# Minibinder mutations against a bacterial DUF86 protein

The binder covers a mostly helical surface of a bacterial DUF86 domain-containing protein. Phenylalanine, valine and isoleucine side chains form a hydrophobic patch there, bordered by serines, glutamine and aspartates.

Target sequence: MKDDRLYAVHVRESIEKIESYTREGKKTFLADSKTQDAVVRNLQILAESSKRLSDGLKARHAQIDWSSIAGFRNVAVHEYLGIDLGQIWDIVERDLPPLKKAIADILKQLGVT

Starting minibinder, 63 residues: SPYENMSLPMFLFLLTFFAKQGNDREAMILLSSPRLFRKHYGKMSPRDQREHDRIAREVRRKQ

Predicted structure:
């Protein structure tokens, strides 16, 4: 419970960094390896922090597939090379907005501004 | 059941990665879900459908 606030803040921070790094769009992202590395690293941090959220909290936000995030974390930690950056972009574009909304609701429930 | 709400981008990412690594067990878990297939297959591009079908044939042949 106490640790959930810390990890939810880390997820929010990682999402905000990814948004900042991808503001210029897909074409720029695919052309800049430094930005690609920063995004993948923040996705790794996001996935690790999400894994540490309590099971009860995750059960209350089942619209998010927390098991998929855990699967991503295991992949990203063990095999960084060979990642398809177009698929990374699709995850950022499609999966981060619902997660950000869920994290905002979680932080509000936990009394964090 | 743990992948029940998996998004299409995440499904393609994990499936492609597991196939590249030769991790047929994890690839088959994704491929064996009728729910994920119904949810995602029709929304894939033709290129993604072809890649999905290629992976499915290869993994299932080994079973």
């Amino acid at each position: 419970m106490k640790d959930d606030r810390l990890y939810a803040v880390h997820v929010r921070e990682s999402i905000e960094k990814i948004e900042s790094y991808t503001r210029e769009g897909k074409k720029t992202f695919l052309a800049d390896s430094k930005t690609q590395d920063a995004v993948v690293r923040n996705l790794q941090i996001l996935a690790e922090s999400s894994k540490r959220l309590s099971d009860g909290l995750k059960a209350r936000h089942a619209q998010i597939d927390w098991s998929s995030i855990a699967g991503f974390r295991n992949v990203a930690v063990h095999e960084y090379l060979g990642i398809d950056l177009g698929q990374i972009w699709d995850i950022v574009e499609r999966d981060l907005p619902p997660l950000k909304k869920a994290i905002a609701d979680i932080l509000k429930q936990l009394g964090v501004t | 059941s743990p992948y029940e709400n998996m998004s299409l981008p995440m499904f393609l990412f994990l499936l492609t990665f597991f196939a590249k690594q030769g991790n047929d067990r994890e690839a088959m878990i994704l491929l064996s879900s009728p729910r994920l297939f119904r949810k995602h297959y029709g929304k894939m591009s033709p290129r993604d459908q072809r890649e999905h079908d290629r992976i499915a044939r290869e993994v299932r042949r080994k079973q």

The binder meets this surface mainly through its N-terminal loop and first helix. All structures and binding changes here are computed from predicted interfaces, not measured. Each trial is compared with the working design, the best so far, and its mutations carry forward only where stated.

## Trial 1: F17→Q

Is the F17→Q variant a stronger binder than the starting design?

Result: Yes, it is predicted to be far stronger. In the binder's first helix, F17 lies against target V75 and E79, while glutamine keeps only V75. Elsewhere, binder L14 reaches target G71, the backbone of binder E4 hydrogen-bonds to target D65, and binder Q21 bonds to the backbone of target V75. A polar side chain here may let the surrounding residues settle better. This variant becomes the working design.

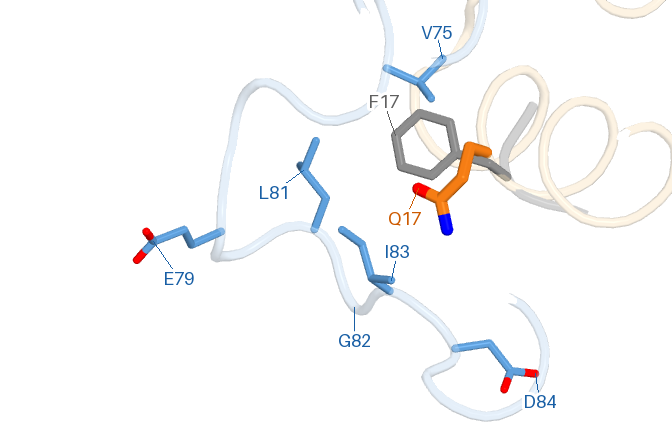
F17→Q, with the old side chain in gray, the new one in orange, and target residues including V75, E79 and I83 in blue. These views use one predicted model apiece and draw its polar contacts as dashes; only those that persist from model to model count as bonds in the text.

## Trial 2: F13→L and F18→Y

Would F13→L with F18→Y hurt how this binder sticks to the target?

Result: Yes, the pair is predicted to hurt. Binder F13 nestles among target F72, V75, Q87, I88 and I91, whereas leucine reaches only F72 and Q87. Further along the first helix, tyrosine preserves F18's contact with target V75. Reduced packing at position 13 is the likelier cause, though the mutations are not separated.

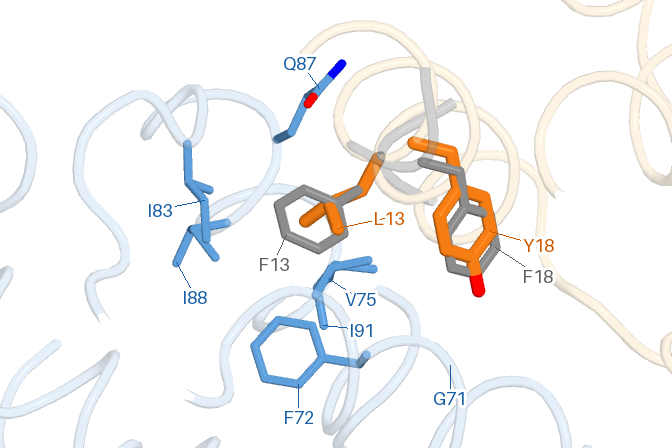
F13→L and F18→Y beside target F72, V75, Q87, I88 and I91.

## Trial 3: I29→A

Would I29→A be a step backward for this binder?

Result: No, in the prediction it is more like standing still. Position 29 lies in the binder's second helix, where neither side chain makes lasting contact with the target.

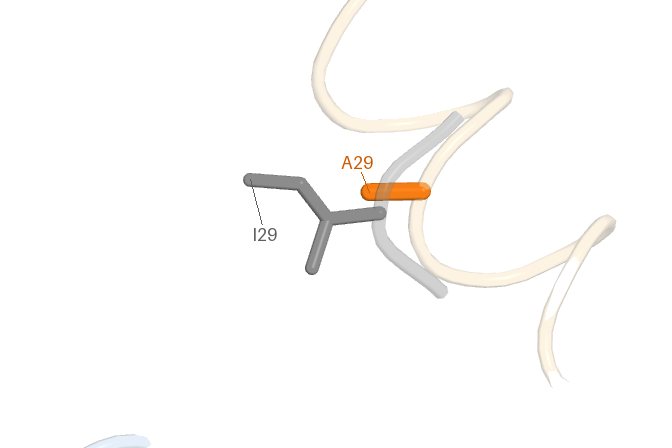
I29→A, with no target residue near enough to be drawn.

## Trial 4: F13→V

If F13→V were the only difference from the working design, would binding remain the same?

Result: No, predicted binding falls sharply. Valine still touches target F72, Q87, I88 and I91 but misses V75. Binder P9 also loses target I91, and binder D48 comes near the like-charged target D84. A short, branched side chain probably cannot fill the space the ring occupies.

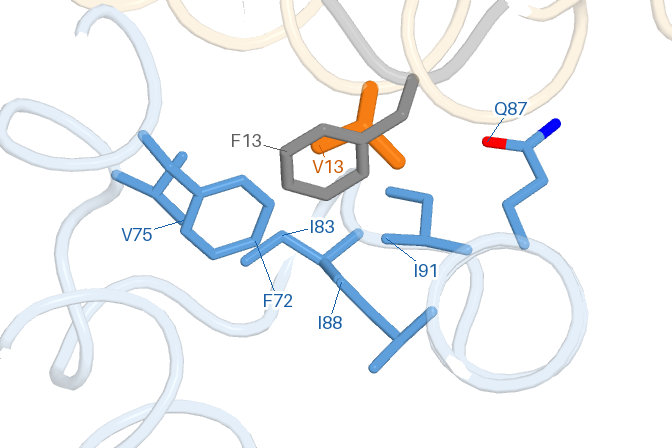
F13→V among target F72, V75, Q87, I88 and I91.

## Trial 5: P9→N and Q21→L

Do P9→N and Q21→L make this a weaker binder?

Result: Yes, weaker as modelled. Early in the first helix, P9 rests on target D90, I91 and R94; asparagine gives up R94 and hydrogen-bonds to target D95. Leucine at 21 still touches target V75 but has no amide to bond to its backbone. Binder E4 and N5 also lose backbone bonds to target D65. Either mutation could be responsible.

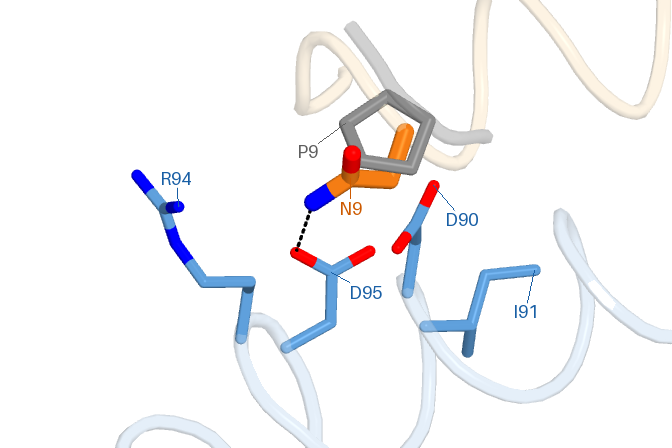
P9→N near target D90, I91, R94 and D95.

## Trial 6: F13→L and Q21→A

Is the variant with F13→L and Q21→A a stronger binder than the working design?

Result: No, it is predicted to be far weaker. It cannot be placed reliably on the target, so its contacts are unknown. The pair removes both the ring that fills the hydrophobic patch and the amide that bonds to target V75, which may leave the first helix poorly anchored.

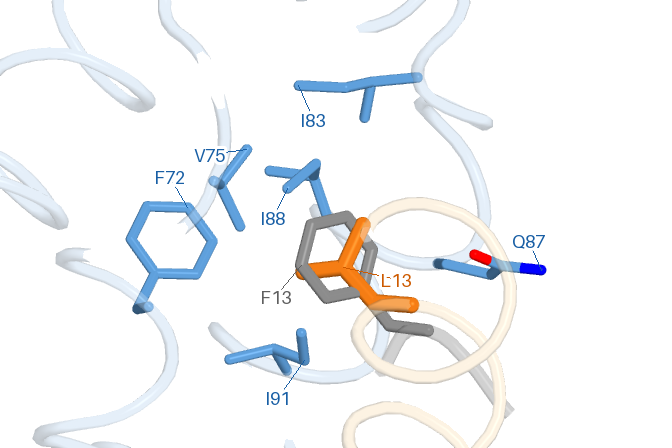
F13→L with target F72, V75, I88 and I91.

## Trial 7: Y3→F and K62→R

Would Y3→F with K62→R hurt the binder's hold on the target?

Result: No, no real effect is expected. In the N-terminal loop, Y3 touches target S67 and makes a backbone hydrogen bond to target D65, while phenylalanine only grazes D65. Position 62, in the fourth helix, has no stable target contact with either side chain. The contacts of binder Y3 appear dispensable.

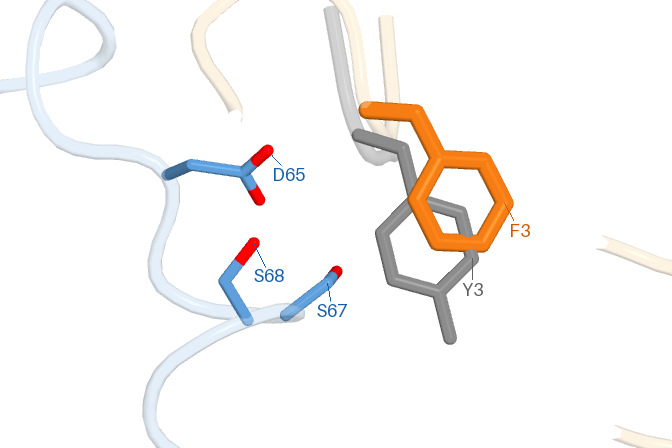
Y3→F near target D65, S67 and S68.

## Trial 8: S7→K

Would S7→K be a step backward for this binder?

Result: Yes, computed binding worsens greatly. Binder S7, just before the first helix, hydrogen-bonds to target D95. Lysine lies against that aspartate without forming the bond, and the backbone bonds from binder E4 and N5 to target D65 disappear. A short, well-placed hydroxyl seems to serve this loop better than an opposite charge on a long chain.

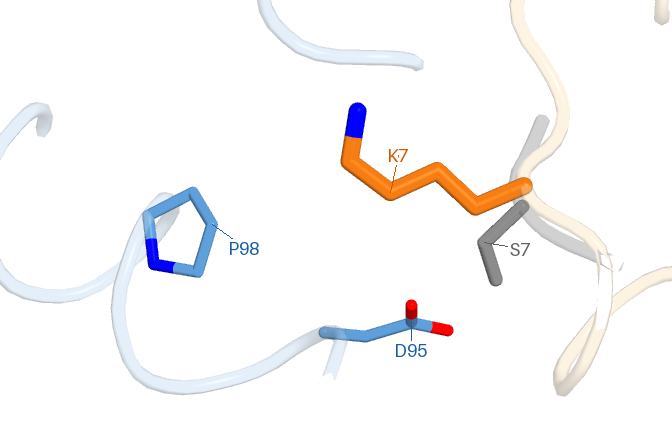
S7→K beside target D95 and P98.

## Trial 9: Q17→L

If Q17→L were the only change, would binding stay the same?

Result: No, it is predicted to drop steeply. Both side chains touch target V75, but with leucine, binder F18 and Q21 lose that residue, and Q21 bonds instead to target E79 and the backbone of target N74. Since leucine and phenylalanine both fare much worse than glutamine, polarity at 17 may matter more than size alone.

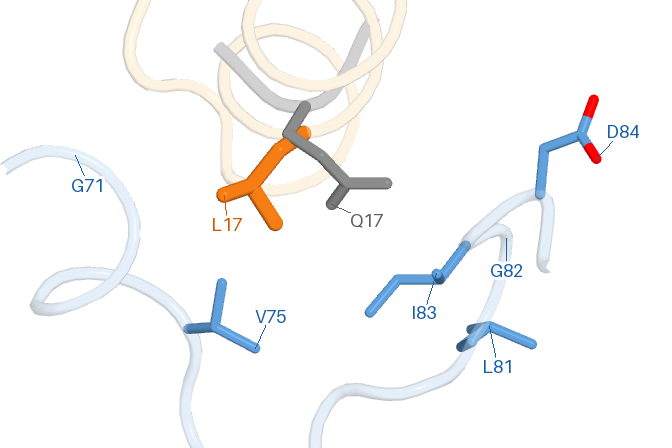
Q17→L near target G71, V75, L81 and I83.

## Trial 10: M10→Q

Does M10→Q weaken this binder?

Result: Yes, the prediction is for much weaker binding. In the first helix, M10 fits against target S68, F72 and I91, and no dependable bound arrangement emerges with glutamine. The two are similar in length, so the likely problem is burying a polar amide against hydrophobic side chains.

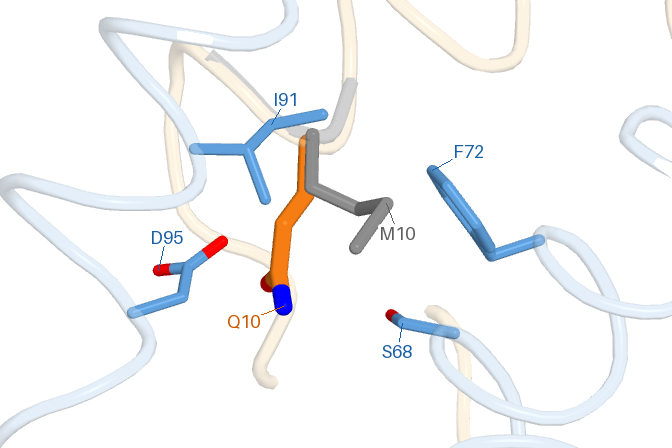
M10→Q overlaid on the earlier design's pose, with target S68, F72 and I91.

## Trial 11: Q21→A and N23→Y

Does the variant with Q21→A and N23→Y bind more strongly than the working design?

Result: No, the two are predicted to be about equivalent. Alanine gives up Q21's hydrogen bond and packing with target V75 and merely brushes target L81. In the loop after the first helix, where N23 has no lasting contact, tyrosine lies against target V75 and H78 and hydrogen-bonds to the histidine. The gain may offset the loss.

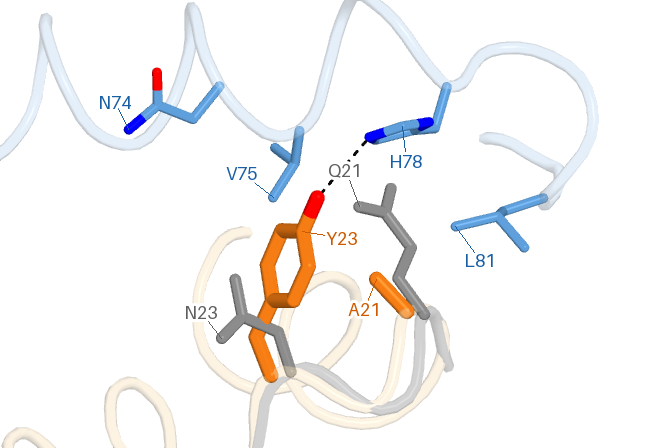
N23→Y and Q21→A with target N74, V75, H78 and L81.

## Trial 12: N5→Q and P9→K

Would N5→Q with P9→K hurt how the binder sticks?

Result: Yes, they are predicted to hurt badly. Binder N5 ties the N-terminal loop to target A62 and D65 through hydrogen bonds, and P9 sits against target D90, I91 and R94. The variant's placement is too uncertain to show contacts. A longer amide might misalign the loop, or lysine might be repelled by target R94.

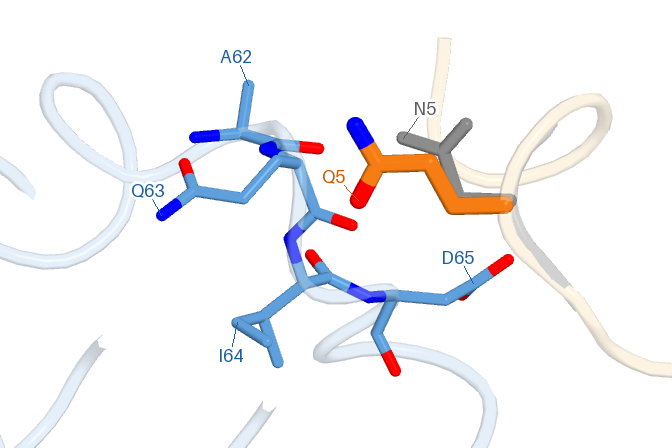
N5→Q overlaid on the earlier design's pose, beside target A62, Q63, I64 and D65.

## Trial 13: L12→T and F18→V

Would L12→T with F18→V set this binder back?

Result: Yes, modelled binding worsens. Position 12 only skims target Q87 with either residue. Valine at 18 hardly reaches target V75, which F18 rests against, and binder E4 loses its backbone bond to target D65. Lost packing may explain this, though both new residues are also β-branched, which tends to destabilize a helix.

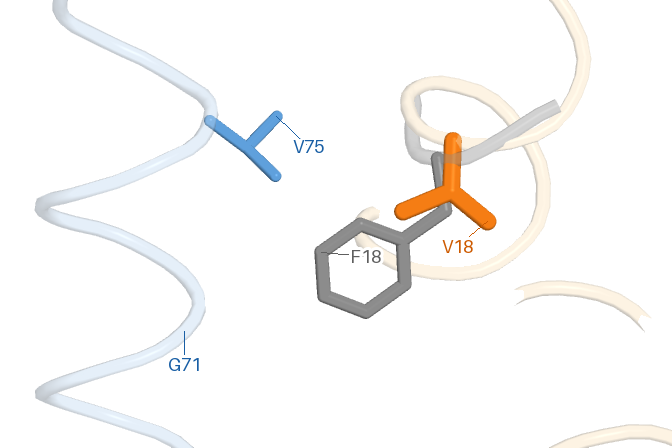
F18→V beside target G71 and V75.

## Trial 14: P9→E and Q21→F

If P9→E and Q21→F were the only differences, would binding remain the same?

Result: No, a large decrease is predicted, and no trustworthy bound structure emerges. Glutamate would put a negative charge where proline touches target D90, while phenylalanine cannot make Q21's side-chain bond to target V75. Every replacement of binder P9 so far accompanies a loss, but always alongside another mutation.

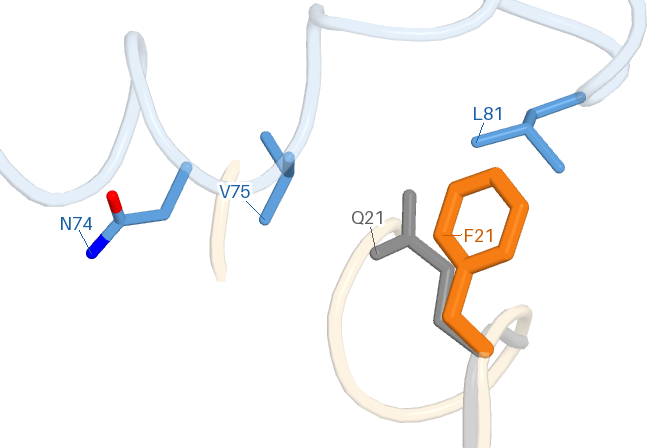
Q21→F overlaid on the earlier design's pose, near target N74, V75 and L81.

## Trial 15: M6→I and N23→F

Do M6→I and N23→F make this a weaker binder?

Result: No, a stronger one by prediction. In the N-terminal loop, isoleucine keeps methionine's backbone bond to target D65 and its contact with target S68. Phenylalanine at 23 adds hydrophobic packing against target V75 that asparagine lacks. That is a plausible source of the gain, but neither mutation is tested alone. Both join Q17 in the working design.

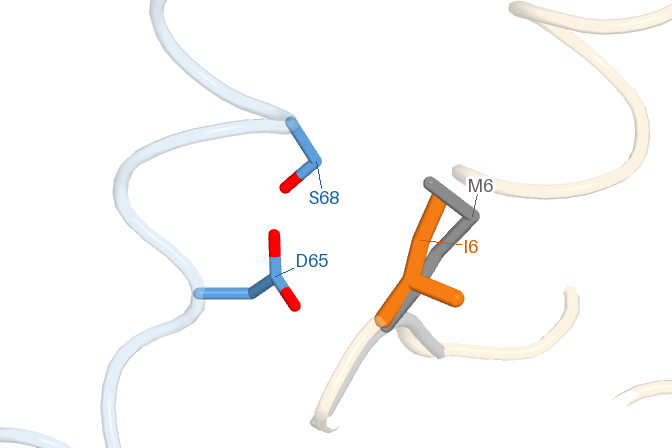
M6→I beside target D65 and S68.

## Trial 16: M10→H

Is the M10→H variant a stronger binder than the working design?

Result: No, it is computed to be far weaker. Methionine lies against target S68, F72 and I91, whereas the histidine variant finds no convincing fit. As with glutamine, a polar group seems a poor substitute for a flexible, nonpolar chain here.

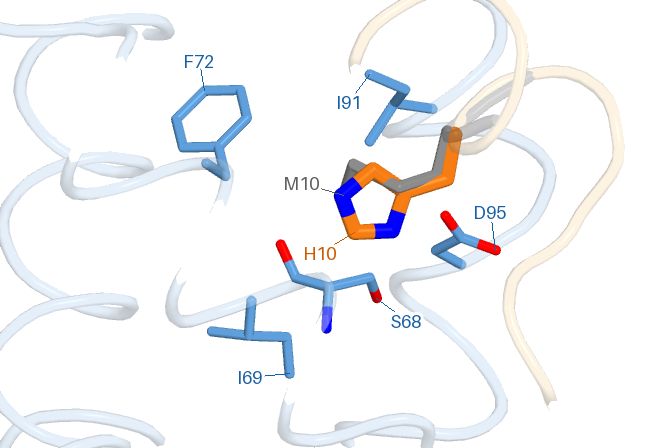
M10→H overlaid on the earlier design's pose, with target S68, F72 and I91.

## Trial 17: F13→Q

Would F13→Q hurt the binder's grip on the target?

Result: Yes, it is expected to hurt severely. Binder F13 now contacts target F72, V75, I83, Q87, I88 and I91, and with glutamine the complex cannot be modelled with confidence. Together with the valine and leucine variants, this suggests the patch needs both bulk and hydrophobicity.

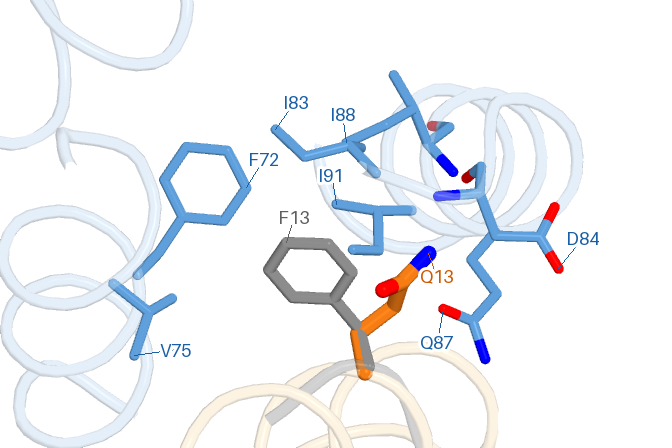
F13→Q among target F72, V75, I83, Q87, I88 and I91.

## Trial 18: Y3→F

Would Y3→F on its own be a step backward?

Result: No, predicted binding stays about where it is. Either ring lies against target S67 and S68, so the tyrosine hydroxyl seems to add little, in agreement with trial 7.

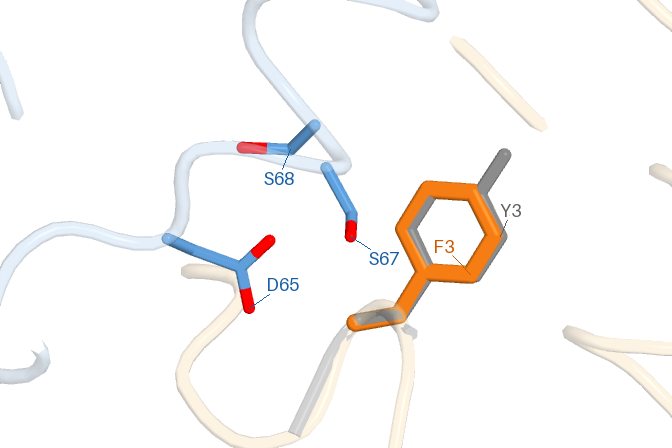
Y3→F alongside target D65, S67 and S68.

## Trial 19: E4→P and Q21→M

With E4→P and Q21→M as the only changes, would binding stay the same?

Result: No, it falls a long way in the prediction. Proline, which lacks a backbone NH and restricts the loop, loses E4's backbone bond to target D65. Methionine loses Q21's bond and packing with target V75. The binder shifts on the target, and its F23 also leaves target V75. The effects of the two mutations cannot be separated.

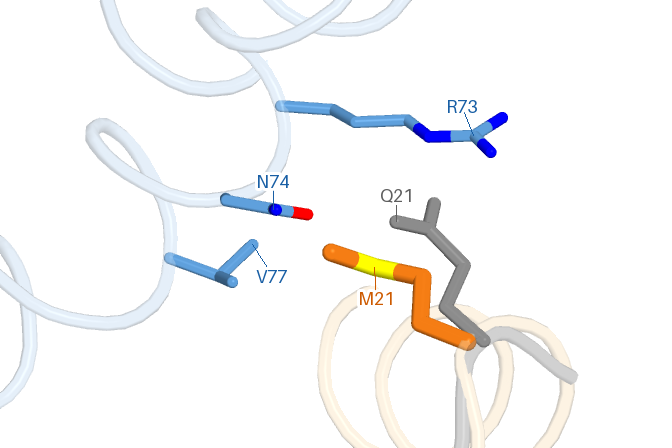
Q21→M with the old binder overlaid on the new pose, near target R73, N74 and V77.

## The final design

The best design overall comes from trial 15. It carries M6→I, F17→Q and N23→F, has a confidently modelled interface, and is predicted to bind far better than the start.

Final sequence: SPYENISLPMFLFLLTQFAKQGFDREAMILLSSPRLFRKHYGKMSPRDQREHDRIAREVRRKQ

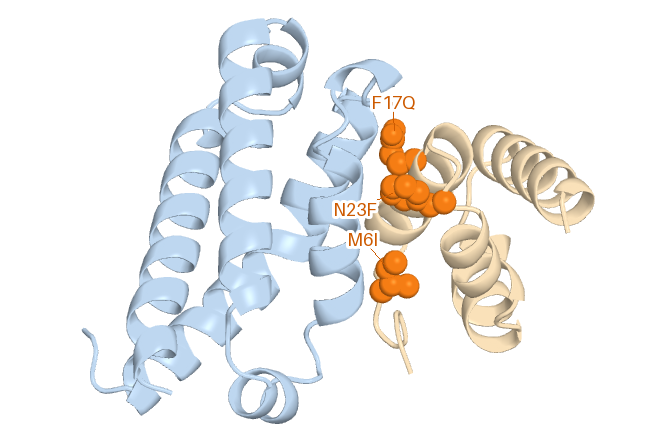
The whole final complex, with the target in pale blue, the binder in pale orange, and side chains that differ from the start as orange spheres.

## What does this target want from a binder?

The predictions favor a helix with a hydrophobic center: a large aromatic ring at binder position 13, among target F72, V75, I88 and I91, and methionine at 10 beside it. Shrinking the ring or making either position polar is costly.

Around target V75, they favor a mixture. Binder position 17 does much better with glutamine than with phenylalanine or leucine, while the best design has aromatic rings at 18 and 23. Binder Q21 adds a hydrogen bond to the target backbone, and the only variant that replaces it without a predicted loss also gains a ring at 23.

At the polar edge, they favor a loop whose backbone at positions 4 to 6 bonds to target D65, followed by a small hydrogen-bonding serine at 7 for target D95. Lysine at 7 is best avoided despite its complementary charge. Keeping proline at 9 and avoiding it at 4 also look prudent, though that evidence comes from paired mutations. Binder positions 3, 29 and 62 accept the substitutions tried with little predicted effect.